Mutating a minibinder against a STAS/SEC14 domain-containing protein

The starting design is a helical minibinder of 91 residues that lays its first two helices across an aromatic face of the target, a STAS/SEC14 domain-containing protein from Desulfomonile tiedjei. No binder here has been made or tested; both the structures and the effects on binding are predicted.

Target sequence: MIEILDRSEGNILAVRAINKLTEEDYENVLIPKLEALIQTHGSARFLFFMDKDFGGWTSGGFWDYAKFGTKHQNDFDKVAAVGGPKWLEQWMKFKSYFVRAQIKTFPVESLEEAWTWIKS

Starting binder sequence: QSKREEAIEIMTKLMELYIAAGASDDEPEDLVKLLVKIAEVMKETDPEVKRKKKKKVRRKAKSFISEAKSAPNPDEEIIEALEELLELLKQ

Structure prediction before any mutation:
Amino acid sequence: MIEILDRSEGNILAVRAINKLTEEDYENVLIPKLEALIQTHGSARFLFFMDKDFGGWTSGGFWDYAKFGTKHQNDFDKVAAVGGPKWLEQWMKFKSYFVRAQIKTFPVESLEEAWTWIKS
Amino acid sequence: QSKREEAIEIMTKLMELYIAAGASDDEPEDLVKLLVKIAEVMKETDPEVKRKKKKKVRRKAKSFISEAKSAPNPDEEIIEALEELLELLKQ
Repeated sequence: MIEILDRSEGNILAVRAINKLTEEDYENVLIPKLEALIQTHGSARFLFFMDKDFGGWTSGGFWDYAKFGTKHQNDFDKVAAVGGPKWLEQWMKFKSYFVRAQIKTFPVESLEEAWTWIKS
Repeated sequence: QSKREEAIEIMTKLMELYIAAGASDDEPEDLVKLLVKIAEVMKETDPEVKRKKKKKVRRKAKSFISEAKSAPNPDEEIIEALEELLELLKQ
């Protein structure tokens, strides 16, 4: 489930991920909002906050996440991942070889650092 | 280009399959480390270094296949995807 954070502004979409992220979360919330920002501004920035109540992805949710990133490999400036499972840092390193965006991961307690970085 | 896109798709599919099969957050970590090494091979421009790196990642991929086949309930989709990836690494 996705909660849009009030700090979202300009071409930055900031969200809090709650429980599992599903196909519906991507198709009904994330994809439409991010594509609108890309269309309006030419590019988007995405801050993805995975607090302690985050339960990971469904397999379909992960597929939609990965497929969307490939479709828009040149359409993001910055992507910040805050918290999440230990393997995600390596996955973001892997993705960084194939996308234009600057990608950074942050510990769950470093949301303010991530926010400062995504705006810079 | 088409081989690069095919490899990325297979590696992404492997992650999806591991997440679908996984019992814990730590299970895909070894796979993702392998995927990072494969990406490093794909980006390597020195032919001698690339050849040596490719040999290492192919050996590791074979180890993943051996472990997947030895599992109590082997996941045929994972095995097939790993074998496909290994085939792409021959080139």

On the binder's first helix, Ile8 and Met11 meet target Phe98 and Phe94, while Thr12, Lys13, Met15, Glu16 and Ile19 cover a patch formed by target Ser59, Phe62, Trp63, Trp87 and Trp91. The second helix runs from Pro28, beside target Trp87, to Lys43, which hydrogen-bonds to the backbone of target Tyr97. Each variant mutates the parent, meaning the best binder so far, and is compared with it.

The predicted outcome of Thr12→Gln is a gain in binding. Threonine rests against target Trp63, whereas the longer glutamine reaches Ala66 and Trp91 and hydrogen-bonds to Thr70 and Lys95. Its amide appears to find polar partners at the edge of the aromatic patch, outweighing a lost contact between binder Leu35 and target Trp91. This variant becomes the parent.

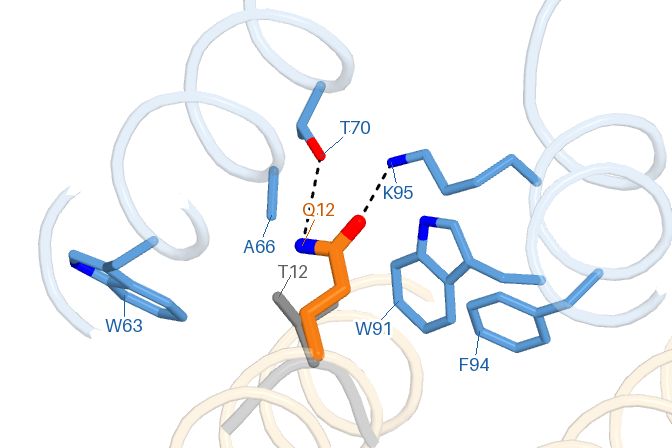
Thr12→Gln, with the old side chain in gray, the new in orange, and target Trp63, Ala66, Thr70, Trp91, Phe94 and Lys95 in blue. In every panel, a dashed line is a polar contact in that particular model; some don't hold up in repeat predictions, and the text doesn't count them.

The Glu40→Lys variant's predicted engagement with the target remains steady. Either side chain lies against target Tyr97, and lysine brings a like charge near target Lys93 at no evident cost. The parent is kept.

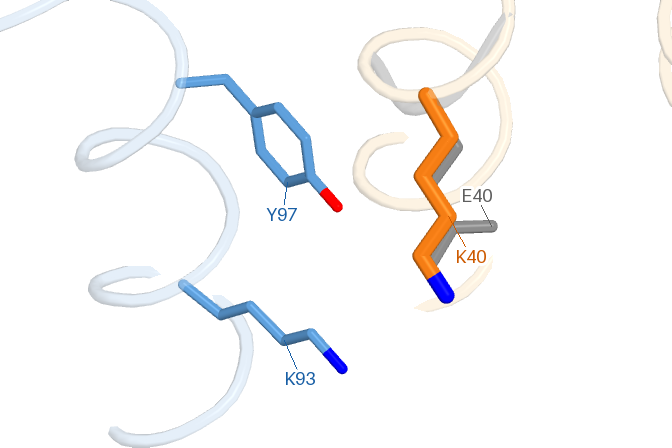
Glu40→Lys beside target Lys93 and Tyr97.

Given Ile19→Met, the model would expect diminished binding. Methionine keeps isoleucine's contacts with target Phe62 and Trp87 and also reaches Trp57, so the contacts alone do not explain the loss. A compact, branched side chain may fit here better than a flexible one, and isoleucine stays.

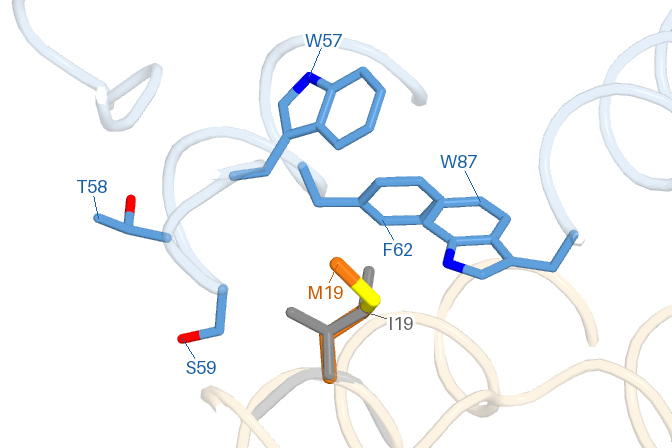
Ile19→Met near target Trp57, Ser59, Phe62 and Trp87.

Relative to the parent, combining Lys13→Arg, Met15→Val and Glu40→Lys does essentially nothing to predicted binding. Arginine still leans on target Trp63, and Lys40 sits as it did alone. The shorter valine holds target Phe62 and Trp91 but lets go of Trp87. New contacts from binder Ile19 to target Ser59 and binder Lys33 to target Gln90 may compensate. None of the mutations is kept.

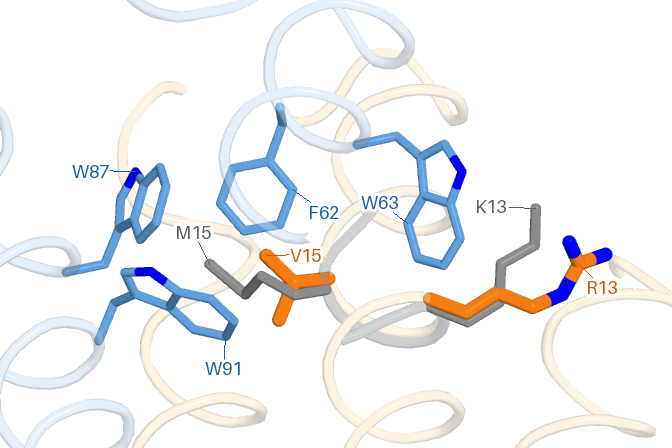
Met15→Val and Lys13→Arg with target Phe62, Trp63, Trp87 and Trp91.

The computed outcome of Leu35→Asn is a large loss of binding. Both residues touch target Phe94, so no broken contact accounts for it. A polar amide may be a poorer neighbor for that ring in this parent's arrangement, and the variant is dropped.

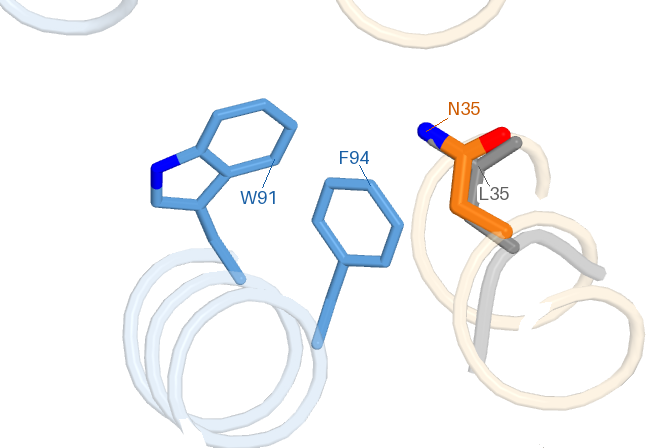
Leu35→Asn beside target Trp91 and Phe94.

With Glu16→Ala, Pro28→Ile and Leu35→Asn together, predicted engagement intensifies. Ala16 gives up glutamate's side-chain contacts with target Ser59 and Trp63 but makes a backbone hydrogen bond to Ser59. Ile28 takes proline's place against target Trp87, and Asn35 stays by Phe94. Binder Asp25 now rests on Trp87 and hydrogen-bonds to it, while binder Ile19 trades Trp87 for Ser59.

This end of the interface seems to have resettled, though neither Ala16 nor Ile28 can be credited separately. Asn35, so costly alone, is evidently tolerated in their company. All three mutations pass into the new parent.

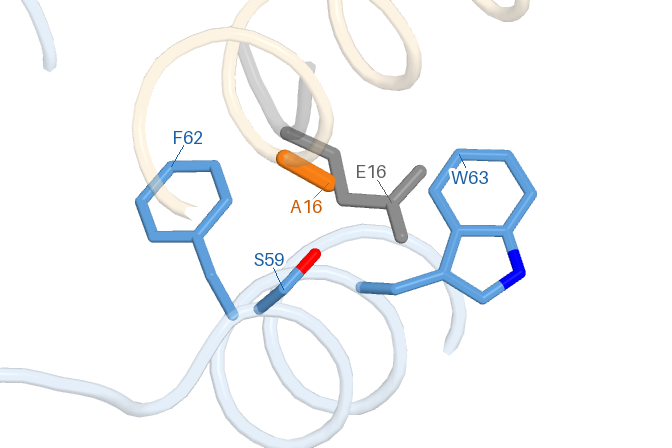
Glu16→Ala near target Ser59, Phe62 and Trp63.

Given Gln12→Ile, Glu29→Ile and Ala39→Tyr, the model would expect weaker binding. Ile12 adds contact with target Trp63 but cannot hydrogen-bond to Thr70 or Lys95. Ile29 forfeits the parent's salt bridge to target Lys86, and the bulky Tyr39 loses Phe98. Binder Asp25 also loses its hydrogen bond. A new salt bridge from binder Glu9 to target Lys67 apparently cannot make up for these changes, and the parent stands.

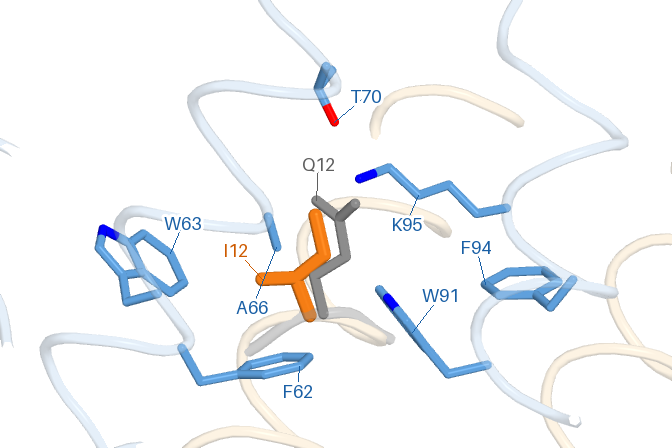
Gln12→Ile among target Trp63, Ala66, Thr70, Trp91 and Lys95.

Ile8→Val leaves predicted binding essentially where the parent has it. Valine is one carbon smaller and still meets target Phe98, which suggests that a modest hydrophobic group suffices. Ile8 is retained.

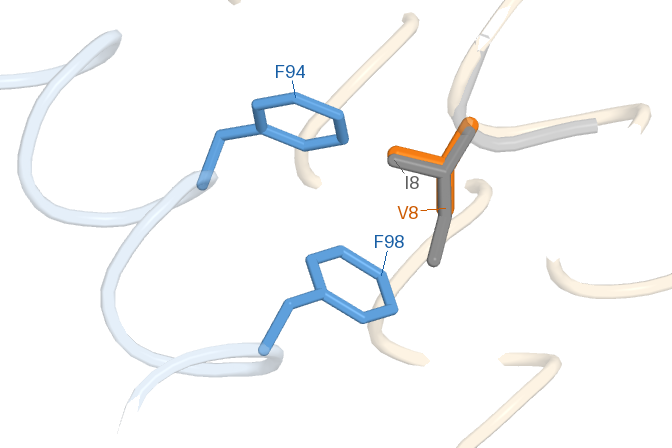
Ile8→Val beside target Phe94 and Phe98.

The predicted outcome of Ile8→Trp, Lys13→Tyr and Ile19→Glu is a large loss of binding. Trp8 extends beyond target Phe98 to Phe94, Lys95 and Thr70, and Tyr13 stays on Trp63. Glu19 leaves target Ser59 and Phe62 and only grazes Trp57 and Trp87, plausibly because a charge suits these aromatic surroundings poorly. Hydrogen bonds from binder Gln12, Ala16 and Asp25 to target Lys95, Ser59 and Trp87, respectively, also disappear. The set is discarded.

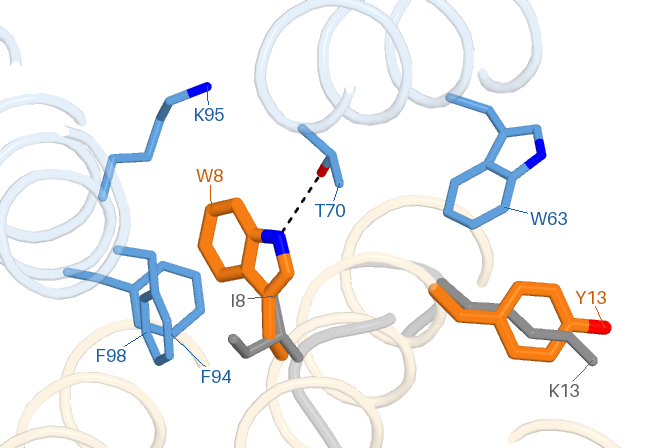
Ile8→Trp and Lys13→Tyr with target Trp63, Thr70, Phe94, Lys95 and Phe98.

With Asp25→Gln, Asn35→Phe and Lys43→Leu, modelled engagement holds steady. Gln25 preserves the hydrogen bond to target Trp87, and Phe35 reaches Trp91 as well as Phe94. Leu43 still touches target Tyr97 but cannot bond to its backbone. Binder Glu40 gains a hydrogen bond to Tyr97, while binder Gln12 loses its bond to target Lys95. Gains and losses may cancel, and the parent is unchanged.

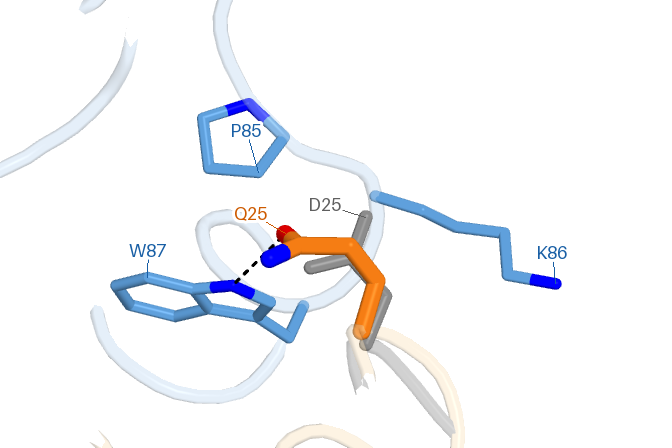
Asp25→Gln near target Pro85, Lys86 and Trp87.

Given Lys60→Leu, the model would expect unaltered binding. This position lies on the binder's third helix, where neither side chain makes lasting contact with the target. The mutation is not adopted.

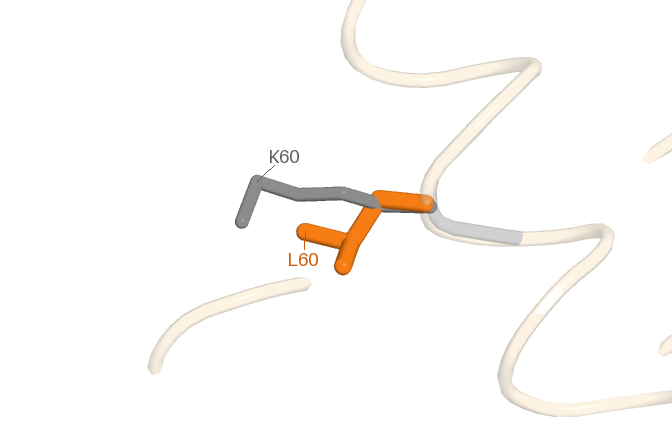
Lys60→Leu, with no target residue close enough to draw.

Together, Ile28→Val, Glu29→Arg and Val36→Ile sharply reduce predicted binding relative to the parent. Val28 remains on target Trp87, and Ile36 adds Gln90 to valine's contacts with Lys93 and Phe94. Arg29 reverses a charge that paired with target Lys86, and the salt bridges to that lysine from both binder position 29 and binder Asp26 vanish. The reversal is a plausible cause, although it is not isolated. All three are set aside.

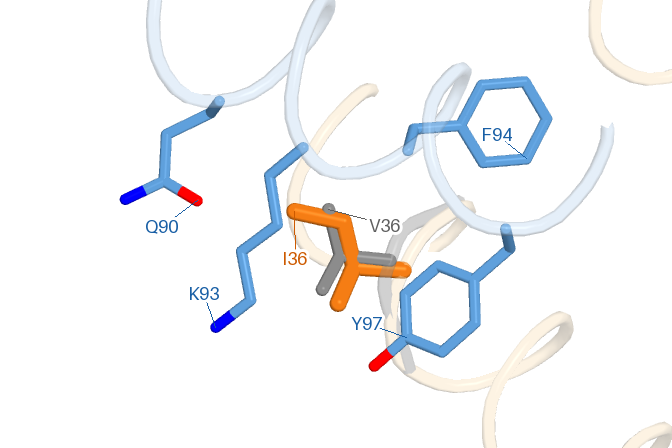
Val36→Ile among target Gln90, Lys93, Phe94 and Tyr97.

The computed outcome of Gln12→Phe, Ile28→Leu and Ala39→Ser is a loss of binding. Phe12 nestles among target Trp63, Trp91, Phe94 and Phe98 but sacrifices glutamine's hydrogen bonds. Leu28 keeps target Trp87, while the polar Ser39 retains Tyr97 and loses Phe94 and Phe98. Binder Lys13 and Met42 also slip off their target partners. The added aromatic contact seems not to repay these losses, so the parent stays.

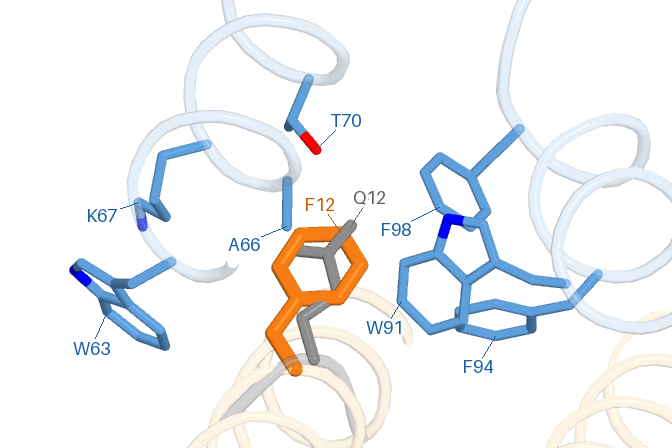
Gln12→Phe surrounded by target Trp63, Ala66, Thr70, Trp91, Phe94 and Phe98.

Made on the present parent, Glu40→Lys again leaves predicted engagement steady. Glutamate here only brushes target Lys93 and Tyr97, while lysine settles against Tyr97 with its charge near Lys93. The position appears indifferent to the sign of the charge, and Glu40 remains.

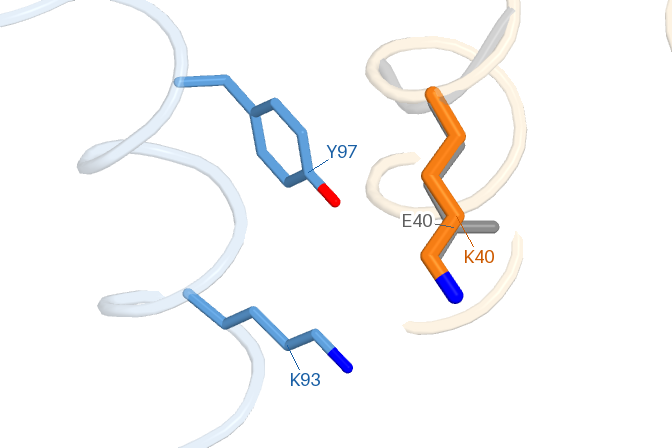
Glu40→Lys next to target Lys93 and Tyr97.

Given Ala16→Gln, Ile19→His and Val32→Gln, the model would expect greatly diminished binding. Gln16 adds a hydrogen bond to target Ser59 and contact with Trp63. His19 picks up target Trp87, Gln32 loses it, and the salt bridge from binder Asp26 to target Lys86 breaks. Replacing two hydrophobic side chains with polar ones against aromatic rings may cost more than the new contacts return. The variant is dropped.

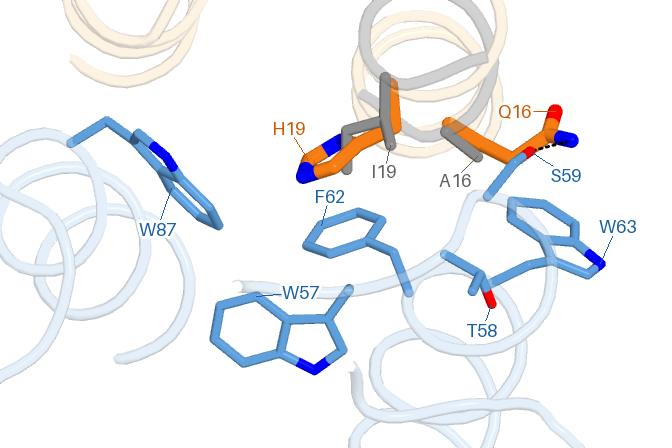
Ile19→His and Ala16→Gln with target Trp57, Ser59, Phe62, Trp63 and Trp87.

Compared with the parent, Ile8→Leu, Glu40→Phe and Lys43→Pro greatly reduce predicted binding. Leu8 adds target Phe94 to Phe98, and Phe40 lies against Tyr97. Pro43 loses both the contact with that tyrosine and the hydrogen bond to its backbone. Since the Leu43 variant loses the same bond without a net penalty, proline's tendency to disrupt helices is a likelier, though unproven, explanation. None is carried forward.

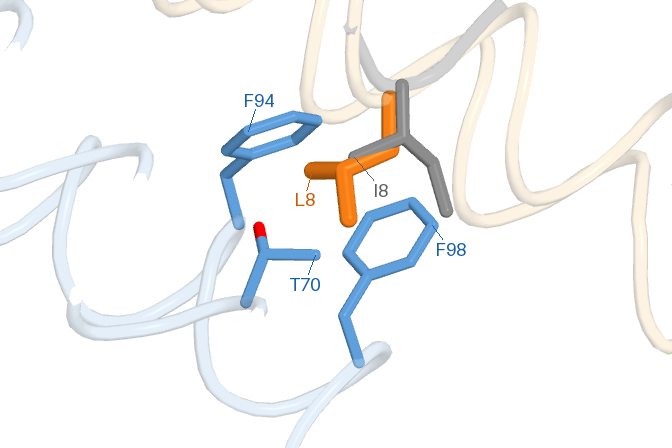
Ile8→Leu near target Thr70, Phe94 and Phe98.

The predicted outcome of Ile8→Trp alone is a loss of binding. The large ring adds target Phe94 and Lys95 and hydrogen-bonds to Thr70, but it seems to displace its neighbors. Binder Gln12 loses its bond to target Lys95, and binder Ala39 and Met42 lose target Phe94 and Phe98, respectively. The loss is smaller than with Tyr13 and Glu19 present, suggesting that one or both of those do further harm. Isoleucine stays.

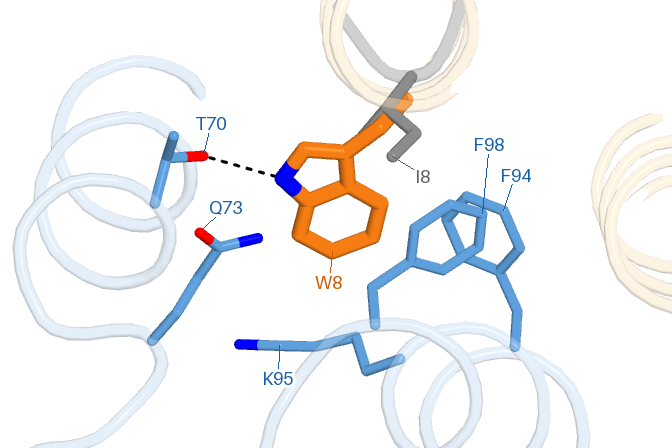
Ile8→Trp among target Thr70, Gln73, Phe94, Lys95 and Phe98.

The Asp75→Ser variant's modelled engagement remains steady. Neither residue makes persistent contact with the target from this binder loop, and the parent is kept.

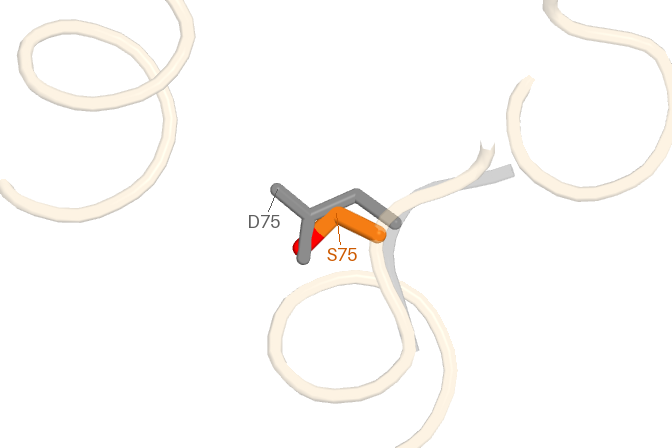
Asp75→Ser, with no target residue near enough to show.

Given Lys13→Leu, Ala20→Val and Met42→Asn, the model would expect much weaker binding. Leu13 keeps target Trp63, but the short, polar Asn42 no longer reaches Phe98. Val20 presses on target Ser59, which alanine only skims, and may crowd it: binder Ala16 and Ile19 both lose their hold on that serine. Binder Asp25 loses its hydrogen bond to target Trp87 too. The blame cannot be divided, and the set is discarded.

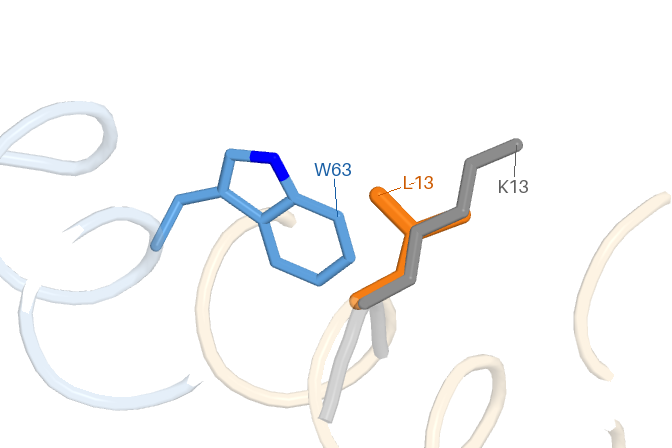
Lys13→Leu beside target Trp63.

The best design overall carries Thr12→Gln, Glu16→Ala, Pro28→Ile and Leu35→Asn. It is predicted to bind better than the starting design, with a confidently modelled interface.

Final binder sequence: QSKREEAIEIMQKLMALYIAAGASDDEIEDLVKLNVKIAEVMKETDPEVKRKKKKKVRRKAKSFISEAKSAPNPDEEIIEALEELLELLKQ

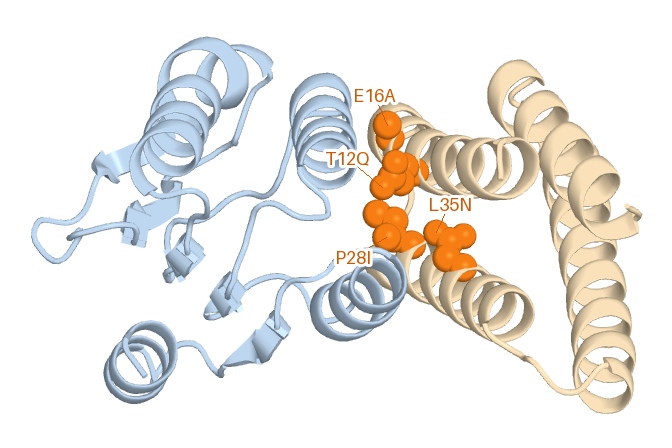
The whole final complex, with the target in pale blue, the binder in pale orange and the side chains that differ from the start as orange spheres.

The predictions favor a binder that covers the target's aromatic face with small to medium hydrophobic side chains. Binder Met15, Ile19, Ile28 and Val32 cover target Phe62, Trp87 and Trp91, while binder Ile8, Met11, Val36, Ala39 and Met42 cover target Phe94 and Phe98. Isoleucine is preferred to methionine at position 19, and valine serves as well as isoleucine at position 8.

Around this core they favor well-placed polar groups, most clearly glutamine at binder position 12, bonded to target Thr70 and Lys95. The best design also has a hydrogen-bonding side chain at 25 for target Trp87, acidic residues at 26 and 29 for target Lys86, and Lys43 against target Tyr97. Ala16 and Ile28 are supported only together with Asn35, which is harmful alone. The substitutions tried at 40, 60 and 75 make little difference by themselves.

The predictions argue against tryptophan at binder position 8. With less certainty, because the evidence comes from combined mutations, they also disfavor hydrophobic replacements for Gln12, polar residues at 19, 32, 39 or 42, a positive charge at 29 and proline at 43. On this target, a side chain that touches more residues often comes with weaker predicted binding, so each new contact should be weighed against those its neighbors lose.